Scientist: A binder for this site has to cover oily side chains interspersed with acidic and basic ones, without burying a charge that has no partner. The target is a secreted protein from Xanthomonadales, or possibly one domain of it.

Target sequence: MFRRFIAVLAVLLAVAGPAHADSHRTRYVDPYSYFTTDAQFEAWYSLRARLAVGFDDICGDTFCEGDFSNIAPLRFQCSVQAGNGRIGRCVWSFAASEEDIDPATGALEVRQPTWQCPIQLGPHTTIDELLAALAGDDPLQTALPGTASSIYDSLGHCL

Starting binder, a 63-residue miniprotein: NKKKEEELKKVFEEYEKDMKHLLKKASEFGNYFSEEDKKELALDFKFAPKVYEKKVEKILEED

Structure prediction before any mutation:
């Protein structure tokens, strides 16, 4: 006789289901897939261009004084929640090269490192908030939304 | 209108610097580019003229 024990088992199975469903509803995309207006596309280009030029302008006196004099900025990328524009992560990638000649043998050694520098964002920063905060001429040194730190400070922990 | 000429010259120099940076990155480091990096670069070439056109228009509208 299977009277009342079946109903208890069904209740336990129902409680487990919601946790898995919530993880499938969050989708992250690149900023160009999130944006809908020309102003957003233009602001995103402008930020990345000003970051790249700004890095190159200061590298000789800062990050390029070490082992690599030719560190080049590559991709500045963010993941963005498709529904609300909240940033998951921003990472700025860099590369360099160096050639050394062995004076005794003439052997040529080539090194080509890369860096993936995470940007230290305040919690709950949206991509539109980031674009607005960094719209000025010096996005490297500007304090990030809700923080006292900048992209430059994040690069100091990486490069 | 010498002030406007200097401002326009600065904008064209910025555009040249940006384009040189994009071309250098593509030519020297293109082997690090994913397919997504290539698509993003194409969008950069699409939107860069719009940004600089707006800068020029703003200067020409000054008194």
């Amino acid at each position: 006789m299977f009277r009342r024990f079946i109903a208890v088992l069904a209740v336990l199975l129902a409680v487990a289901g919601p946790a898995h469903a919530d993880s499938h509803r969050t989708r992250y995309v690149d900023p160009y897939s999130y944006f809908t207006t020309d102003a957003q596309f233009e602001a995103w280009y402008s930020l990345r261009a000003r970051l790249a030029v700004g890095f190159d302008d200061i590298c000789g006196d800062t990050f390029c004084e070490g082992d690599f004099s030719n560190i080049a900025p590559l991709r500045f990328q963010c993941s963005v929640q498709a529904g609300n524009g909240r940033i998951g992560r921003c990472v700025w990638s860099f590369a360099a090269s160096e050639e050394d000649i062995d004076p005794a043998t003439g052997a040529l050694e080539v090194r080509q490192p890369t860096w993936q520098c995470p940007i230290q964002l305040g919690p709950h920063t949206t991509i539109d908030e980031l674009l607005a905060a960094l719209a000025g001429d010096d996005p490297l040194q500007t304090a990030l939304p809700g923080t006292a730190s900048s992209i430059y400070d994040s690069l100091g922990h990486c490069l | 209108n010498k002030k406007k000429e200097e401002e326009l010259k600065k904008v064209f120099e910025e555009y040249e610097k940006d384009m040189k940076h994009l071309l250098k990155k593509a030519s020297e480091f293109g082997n690090y580019f994913s397919e997504e990096d290539k698509k993003e670069l194409a969008l950069d070439f699409k939107f860069a003229p719009k940004v600089y056109e707006k800068k020029v228009e703003k200067i020409l509208e000054e008194d």

Colleague: The structures are computed rather than measured, so every effect on binding is a prediction too. The starting binder has no reliable placement on the target, so its contacts are unknown.

Scientist: Does changing glutamate 36 to alanine and glutamate 40 to leucine, both in the binder's second helix, improve recognition?

Colleague: No, predicted recognition worsens. The variant loses negative charge and still finds no definite position, so no contacts explain the decline.

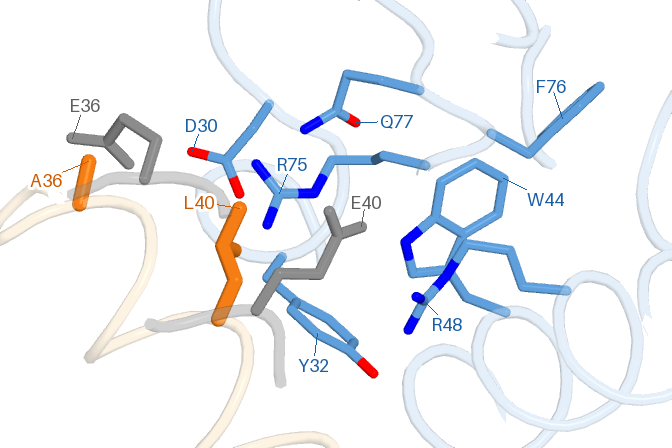
Glutamate 40 to leucine and glutamate 36 to alanine near target Asp30, Arg48 and Arg75, with old side chains gray, new ones orange and target residues blue. Here and below, any dashes link polar atoms that lie close in one sampled model; the text counts only contacts that most of the models share.

Scientist: What would you expect alanine 42 to glutamate, in the same helix, to do to binding?

Colleague: Probably nothing. The placement stays uncertain, and the starting binder remains the best design so far.

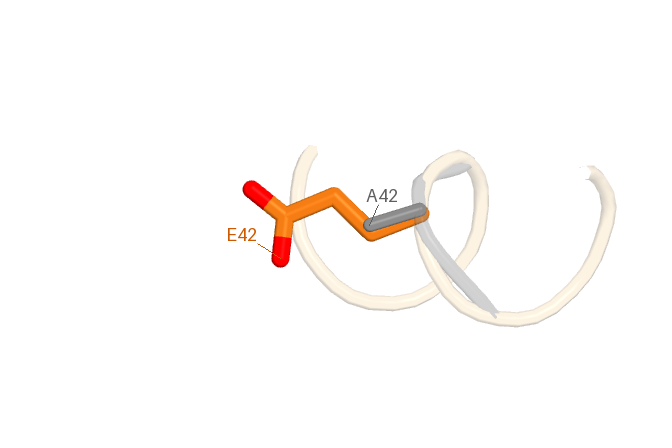
Alanine 42 to glutamate, with no target residue close enough to draw.

Scientist: Good or bad for binding: leucine 43 to tryptophan with alanine 48 to tyrosine, also in the second helix?

Colleague: Bad, by the prediction. Aromatic rings offer more surface to bury, but these bring no trustworthy binding arrangement.

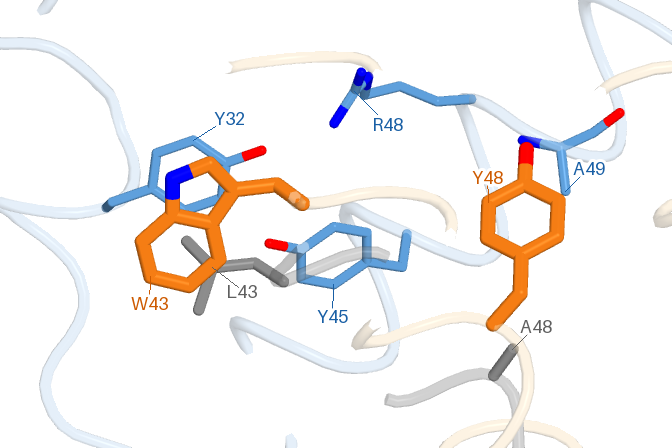
Alanine 48 to tyrosine and leucine 43 to tryptophan beside target Tyr32, Tyr45 and Arg48.

Scientist: Can you tell me whether glutamate 40 to proline improves or worsens binding?

Colleague: It is expected to worsen it. Proline lacks the backbone hydrogen that a helix uses for hydrogen bonding, and the acid is lost too. With the placement unresolved, either explanation is a guess.

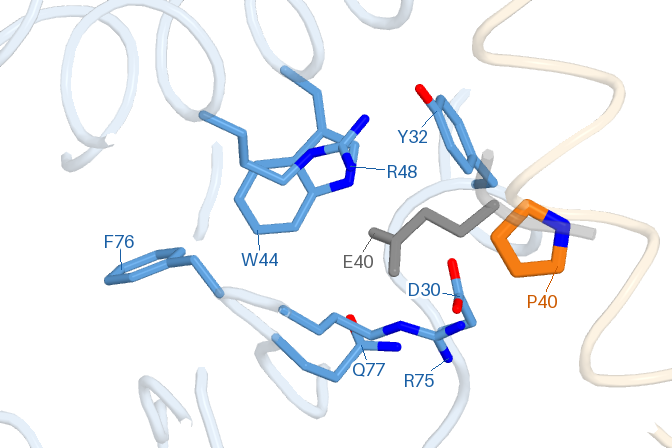
Glutamate 40 to proline near target Tyr32, Arg48, Arg75 and Gln77.

Scientist: Does lysine 17 to arginine in the first helix, with aspartate 44 to leucine in the second, weaken or strengthen the grip?

Colleague: It weakens the predicted grip. Again there is no dependable interface to interpret, so we keep the starting binder.

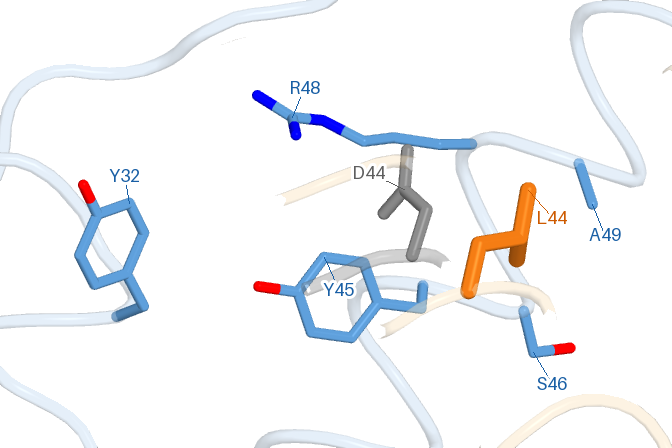
Aspartate 44 to leucine near target Tyr32, Tyr45 and Arg48.

Scientist: Do lysine 25 to leucine in the first helix and leucine 43 to isoleucine in the second improve recognition?

Colleague: Yes, predicted recognition improves greatly, and the binder takes up a definite position. Its Leu25 rests against target Leu74, while its Ile43 meets target Tyr32 and Phe41. Each helix plausibly gains a well-fitting hydrophobic anchor, though the replacements cannot be credited separately. This becomes the best design so far.

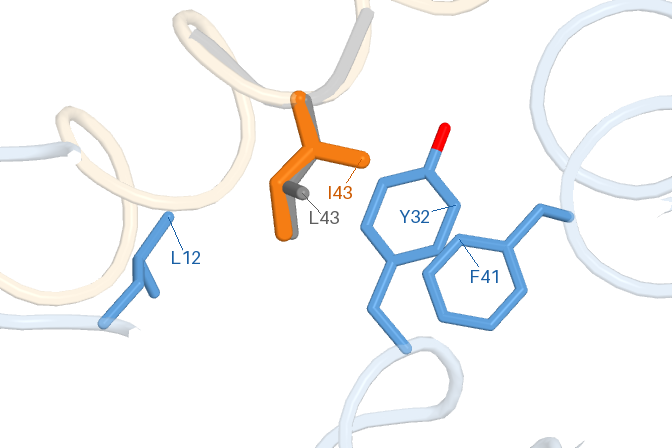
Leucine 43 to isoleucine beside target Tyr32 and Phe41, with the old binder overlaid on the new pose.

Scientist: In that design, binder Lys17 has no lasting contact with the target. What would lysine 17 to arginine alone do to binding?

Colleague: Probably nothing. The arginine reaches target Val53, but that touch apparently adds too little to matter, and lysine stays.

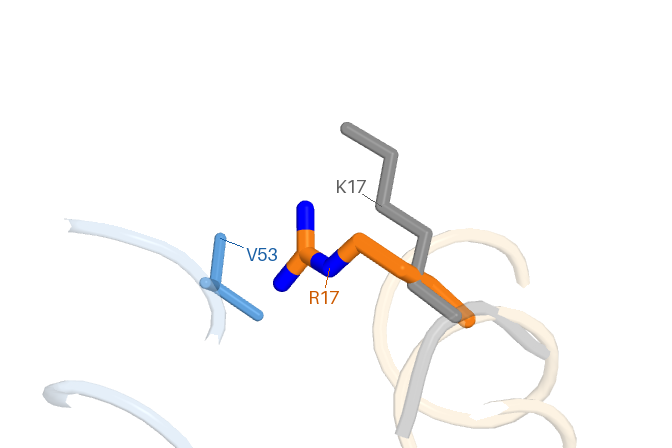
Lysine 17 to arginine beside target Val53.

Scientist: Binder Phe33, in the loop between the helices, grazes target Leu74 and Arg75. Good or bad: phenylalanine 33 to tryptophan?

Colleague: Very bad, in the model. The tryptophan only brushes Arg75. Binder Tyr32 loses target Thr114, although binder Lys50 gains contact with target Glu42. The larger ring may fit poorly here and shift its neighbors.

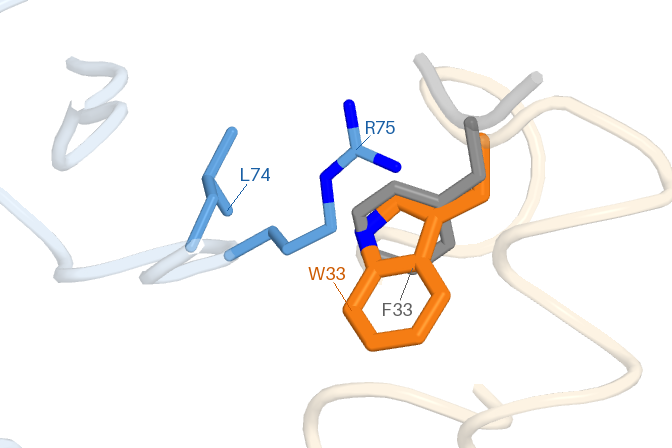
Phenylalanine 33 to tryptophan near target Leu74 and Arg75.

Scientist: Binder Phe47, in the second helix, lies against target Asp38, Phe41 and Glu42. Does phenylalanine 47 to aspartate improve or worsen binding?

Colleague: It sharply worsens predicted binding. The aspartate holds no steady contact, and binder Ile43 also loses target Phe41. The likely trouble is that a short acid cannot cover that ring and is repelled by the nearby target acids.

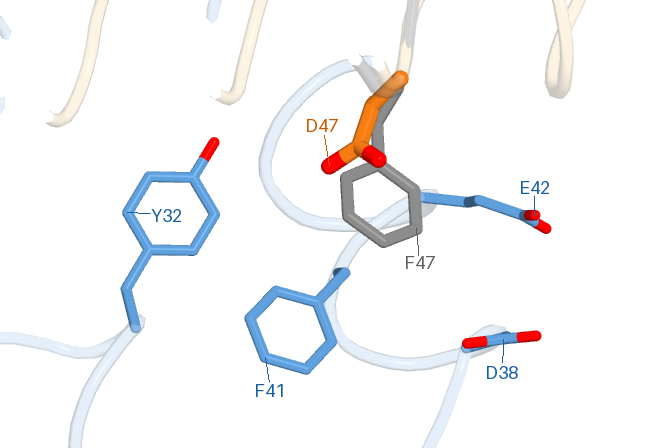
Phenylalanine 47 to aspartate near target Asp38, Phe41 and Glu42.

Scientist: Starting from the same phenylalanine and its contacts, does phenylalanine 47 to methionine weaken or strengthen the grip?

Colleague: It strengthens the computed grip. Methionine keeps target Phe41 and Glu42, and trades Asp38 for Tyr45. A flexible nonpolar chain may settle between the target's aromatic residues better than a rigid ring. Met47 joins the best design so far.

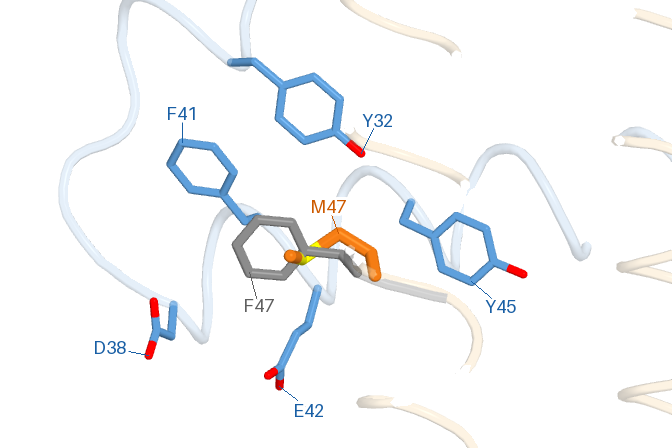
Phenylalanine 47 to methionine among target Asp38, Phe41, Glu42 and Tyr45.

Scientist: In the first helix, binder Lys24 skims target Ala72, and binder Tyr32 sits against target Leu74, Ala95 and Thr114. Do lysine 24 to leucine and tyrosine 32 to leucine improve recognition?

Colleague: No, modeled recognition worsens. Leu24 makes no lasting contact, and Leu32 only just reaches the tyrosine's former partners. That strand surface may need a broad ring to cover it, though either replacement could be responsible.

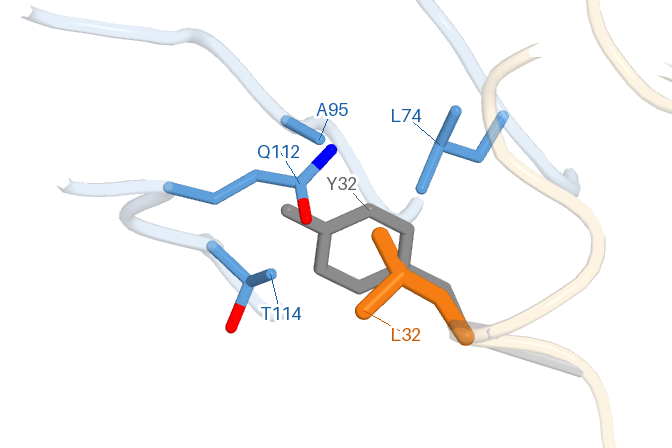
Tyrosine 32 to leucine near target Leu74, Ala95 and Thr114, with the old binder overlaid on the new pose.

Scientist: Binder Leu22, in the first helix, lightly touches target Tyr45, and Phe33 now leans on target Arg75. What would you expect from leucine 22 to phenylalanine with phenylalanine 33 to histidine?

Colleague: Probably much weaker binding. Phe22 presses against Tyr45, but His33 loses hold of the target. Binder His21, Phe29 and Tyr32 also lose target Pro73, Ala72 and Leu74, respectively. Extra bulk at 22 or polarity at 33 may loosen the first helix.

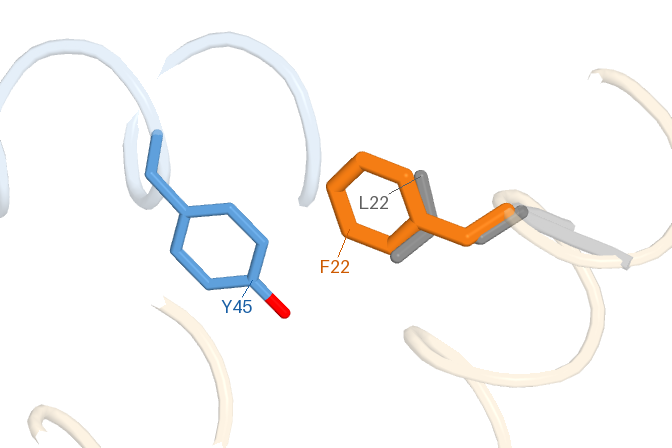
Leucine 22 to phenylalanine beside target Tyr45.

Scientist: Binder Glu40 forms salt bridges with target Arg48 and Arg75, hydrogen bonds to Gln77 and touches the target's Tyr32, though it lies near the like charge of Asp30. With Phe33 still on Arg75, good or bad: phenylalanine 33 to tyrosine and glutamate 40 to tryptophan?

Colleague: Bad, as predicted. Tyr33 makes only glancing contact with target Leu74 and Arg75. Trp40 lies against target Asp30 and Tyr32, but the salt bridges and hydrogen bond are gone. Losing them plausibly outweighs relief from the repulsion, though the tyrosine may contribute.

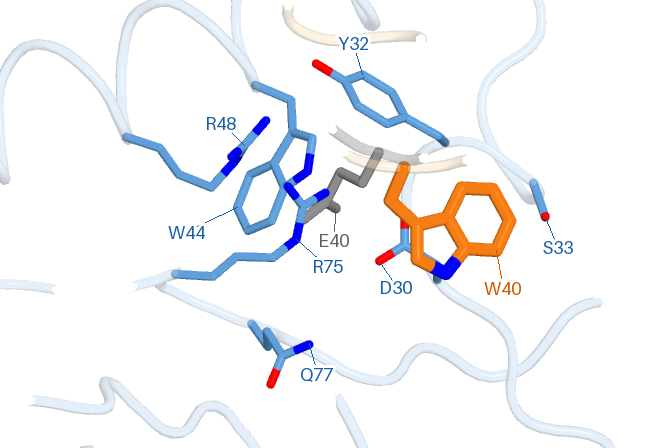
Glutamate 40 to tryptophan among target Asp30, Tyr32, Arg48, Arg75 and Gln77.

Scientist: In the best design so far, binder Lys17 now touches target Val53. Does lysine 17 to arginine improve or worsen binding here?

Colleague: Neither; the prediction looks neutral. Arginine keeps Val53 and adds a salt bridge to target Asp57, while binder Ile43 loses target Phe41. These may offset each other, or the bridge may add little over solvation by water. The variant is set aside.

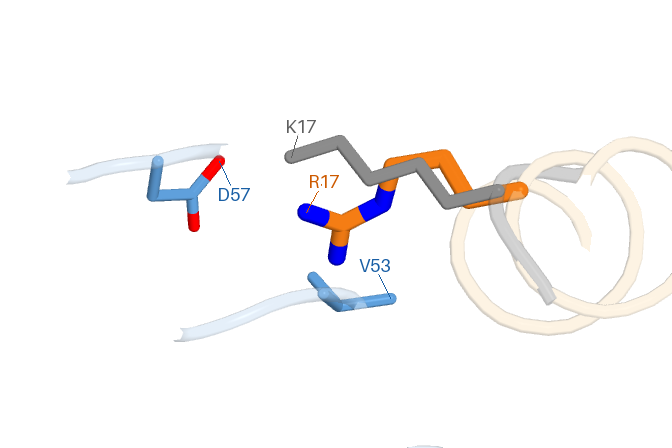
Lysine 17 to arginine near target Val53 and Asp57.

Scientist: With Lys17 on target Val53 and Phe33 on target Arg75, does lysine 17 to arginine plus phenylalanine 33 to leucine weaken or strengthen the grip?

Colleague: It strengthens the predicted grip, and both replacements are kept. Arg17 again touches Val53 and pairs with Asp57, while Leu33 maintains contact with Arg75. Since arginine alone is neutral on this design, leucine probably makes the difference, alone or together with it. A compact nonpolar side chain may fit the loop better than any of the rings tried.

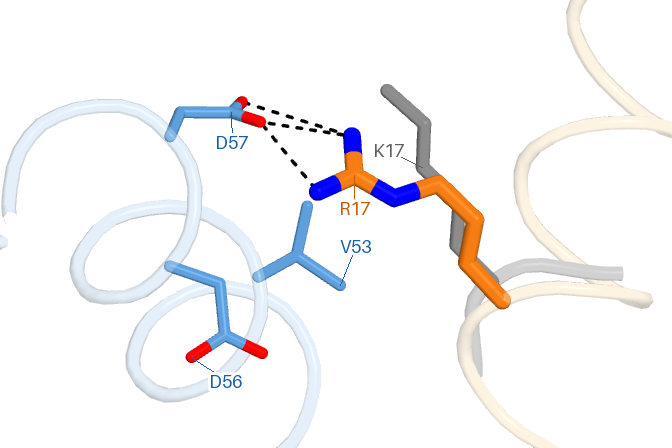
Lysine 17 to arginine near target Val53, Asp56 and Asp57.

Scientist: Binder Ala42 and Leu60, in the second helix, have no steady target contacts. Do alanine 42 to glutamate and leucine 60 to glutamate improve recognition?

Colleague: Yes, computed recognition improves, and both are kept. Neither glutamate holds a contact with the target. Elsewhere, binder Glu14 and Asp18 gain salt bridges to target Arg50, while Asp18 loses its hydrogen bond to target Tyr45. The effect seems indirect, and the contacts don't show which replacement causes it.

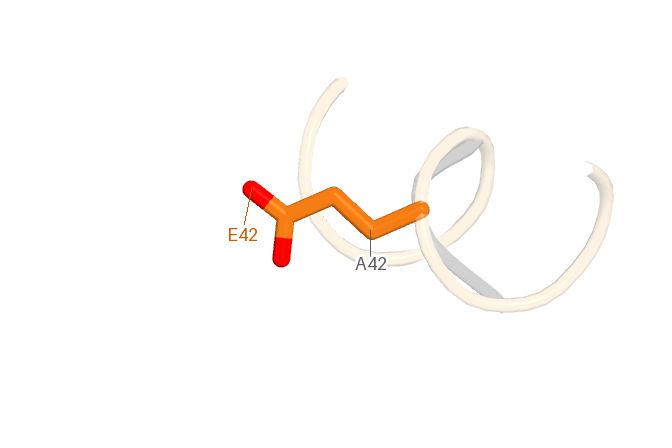
Alanine 42 to glutamate, with no target residue within drawing range.

Scientist: Which design comes out best overall?

Colleague: That last variant, which has a confidently modeled interface and is predicted to bind far better than the start. It carries Arg17, Leu25, Leu33, Glu42, Ile43, Met47 and Glu60.

Final binder: NKKKEEELKKVFEEYERDMKHLLKLASEFGNYLSEEDKKELEIDFKMAPKVYEKKVEKIEEED

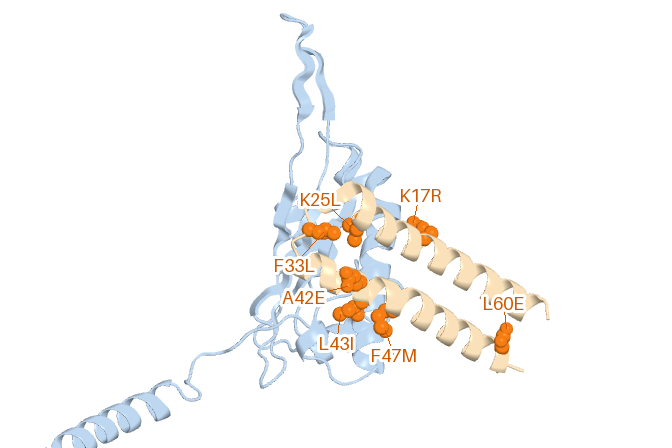
The final complex, with the target pale blue, the binder pale orange and side chains that differ from the start as orange spheres.

Scientist: So what does this target want from a binder?

Colleague: The predictions favor covering two hydrophobic patches. On the target's strands, binder Leu25, Phe29 and Tyr32 gather around Leu74, with binder His21 on Pro73 and a compact leucine at 33 against Arg75. On the target's helices, binder Ile43, a flexible Met47, Ala48 and Val51 cover the aromatic surface of Tyr32, Phe41 and Tyr45.

The modeled interface also matches charges. Binder acids at 40 and 44 face target Arg75, with Asp44 also reaching Arg48, and those at 14 and 18 face Arg50. Binder Arg17, Lys50 and Lys54 pair with target Asp57, Asp38 and Glu42, respectively, though many of these positions are never varied alone.

The predictions argue most clearly against an acid at binder position 47 and tryptophan at 33. Less certainly, they disfavor polar rings at 33, shrinking binder Tyr32, and removing the acids at 40 or 44.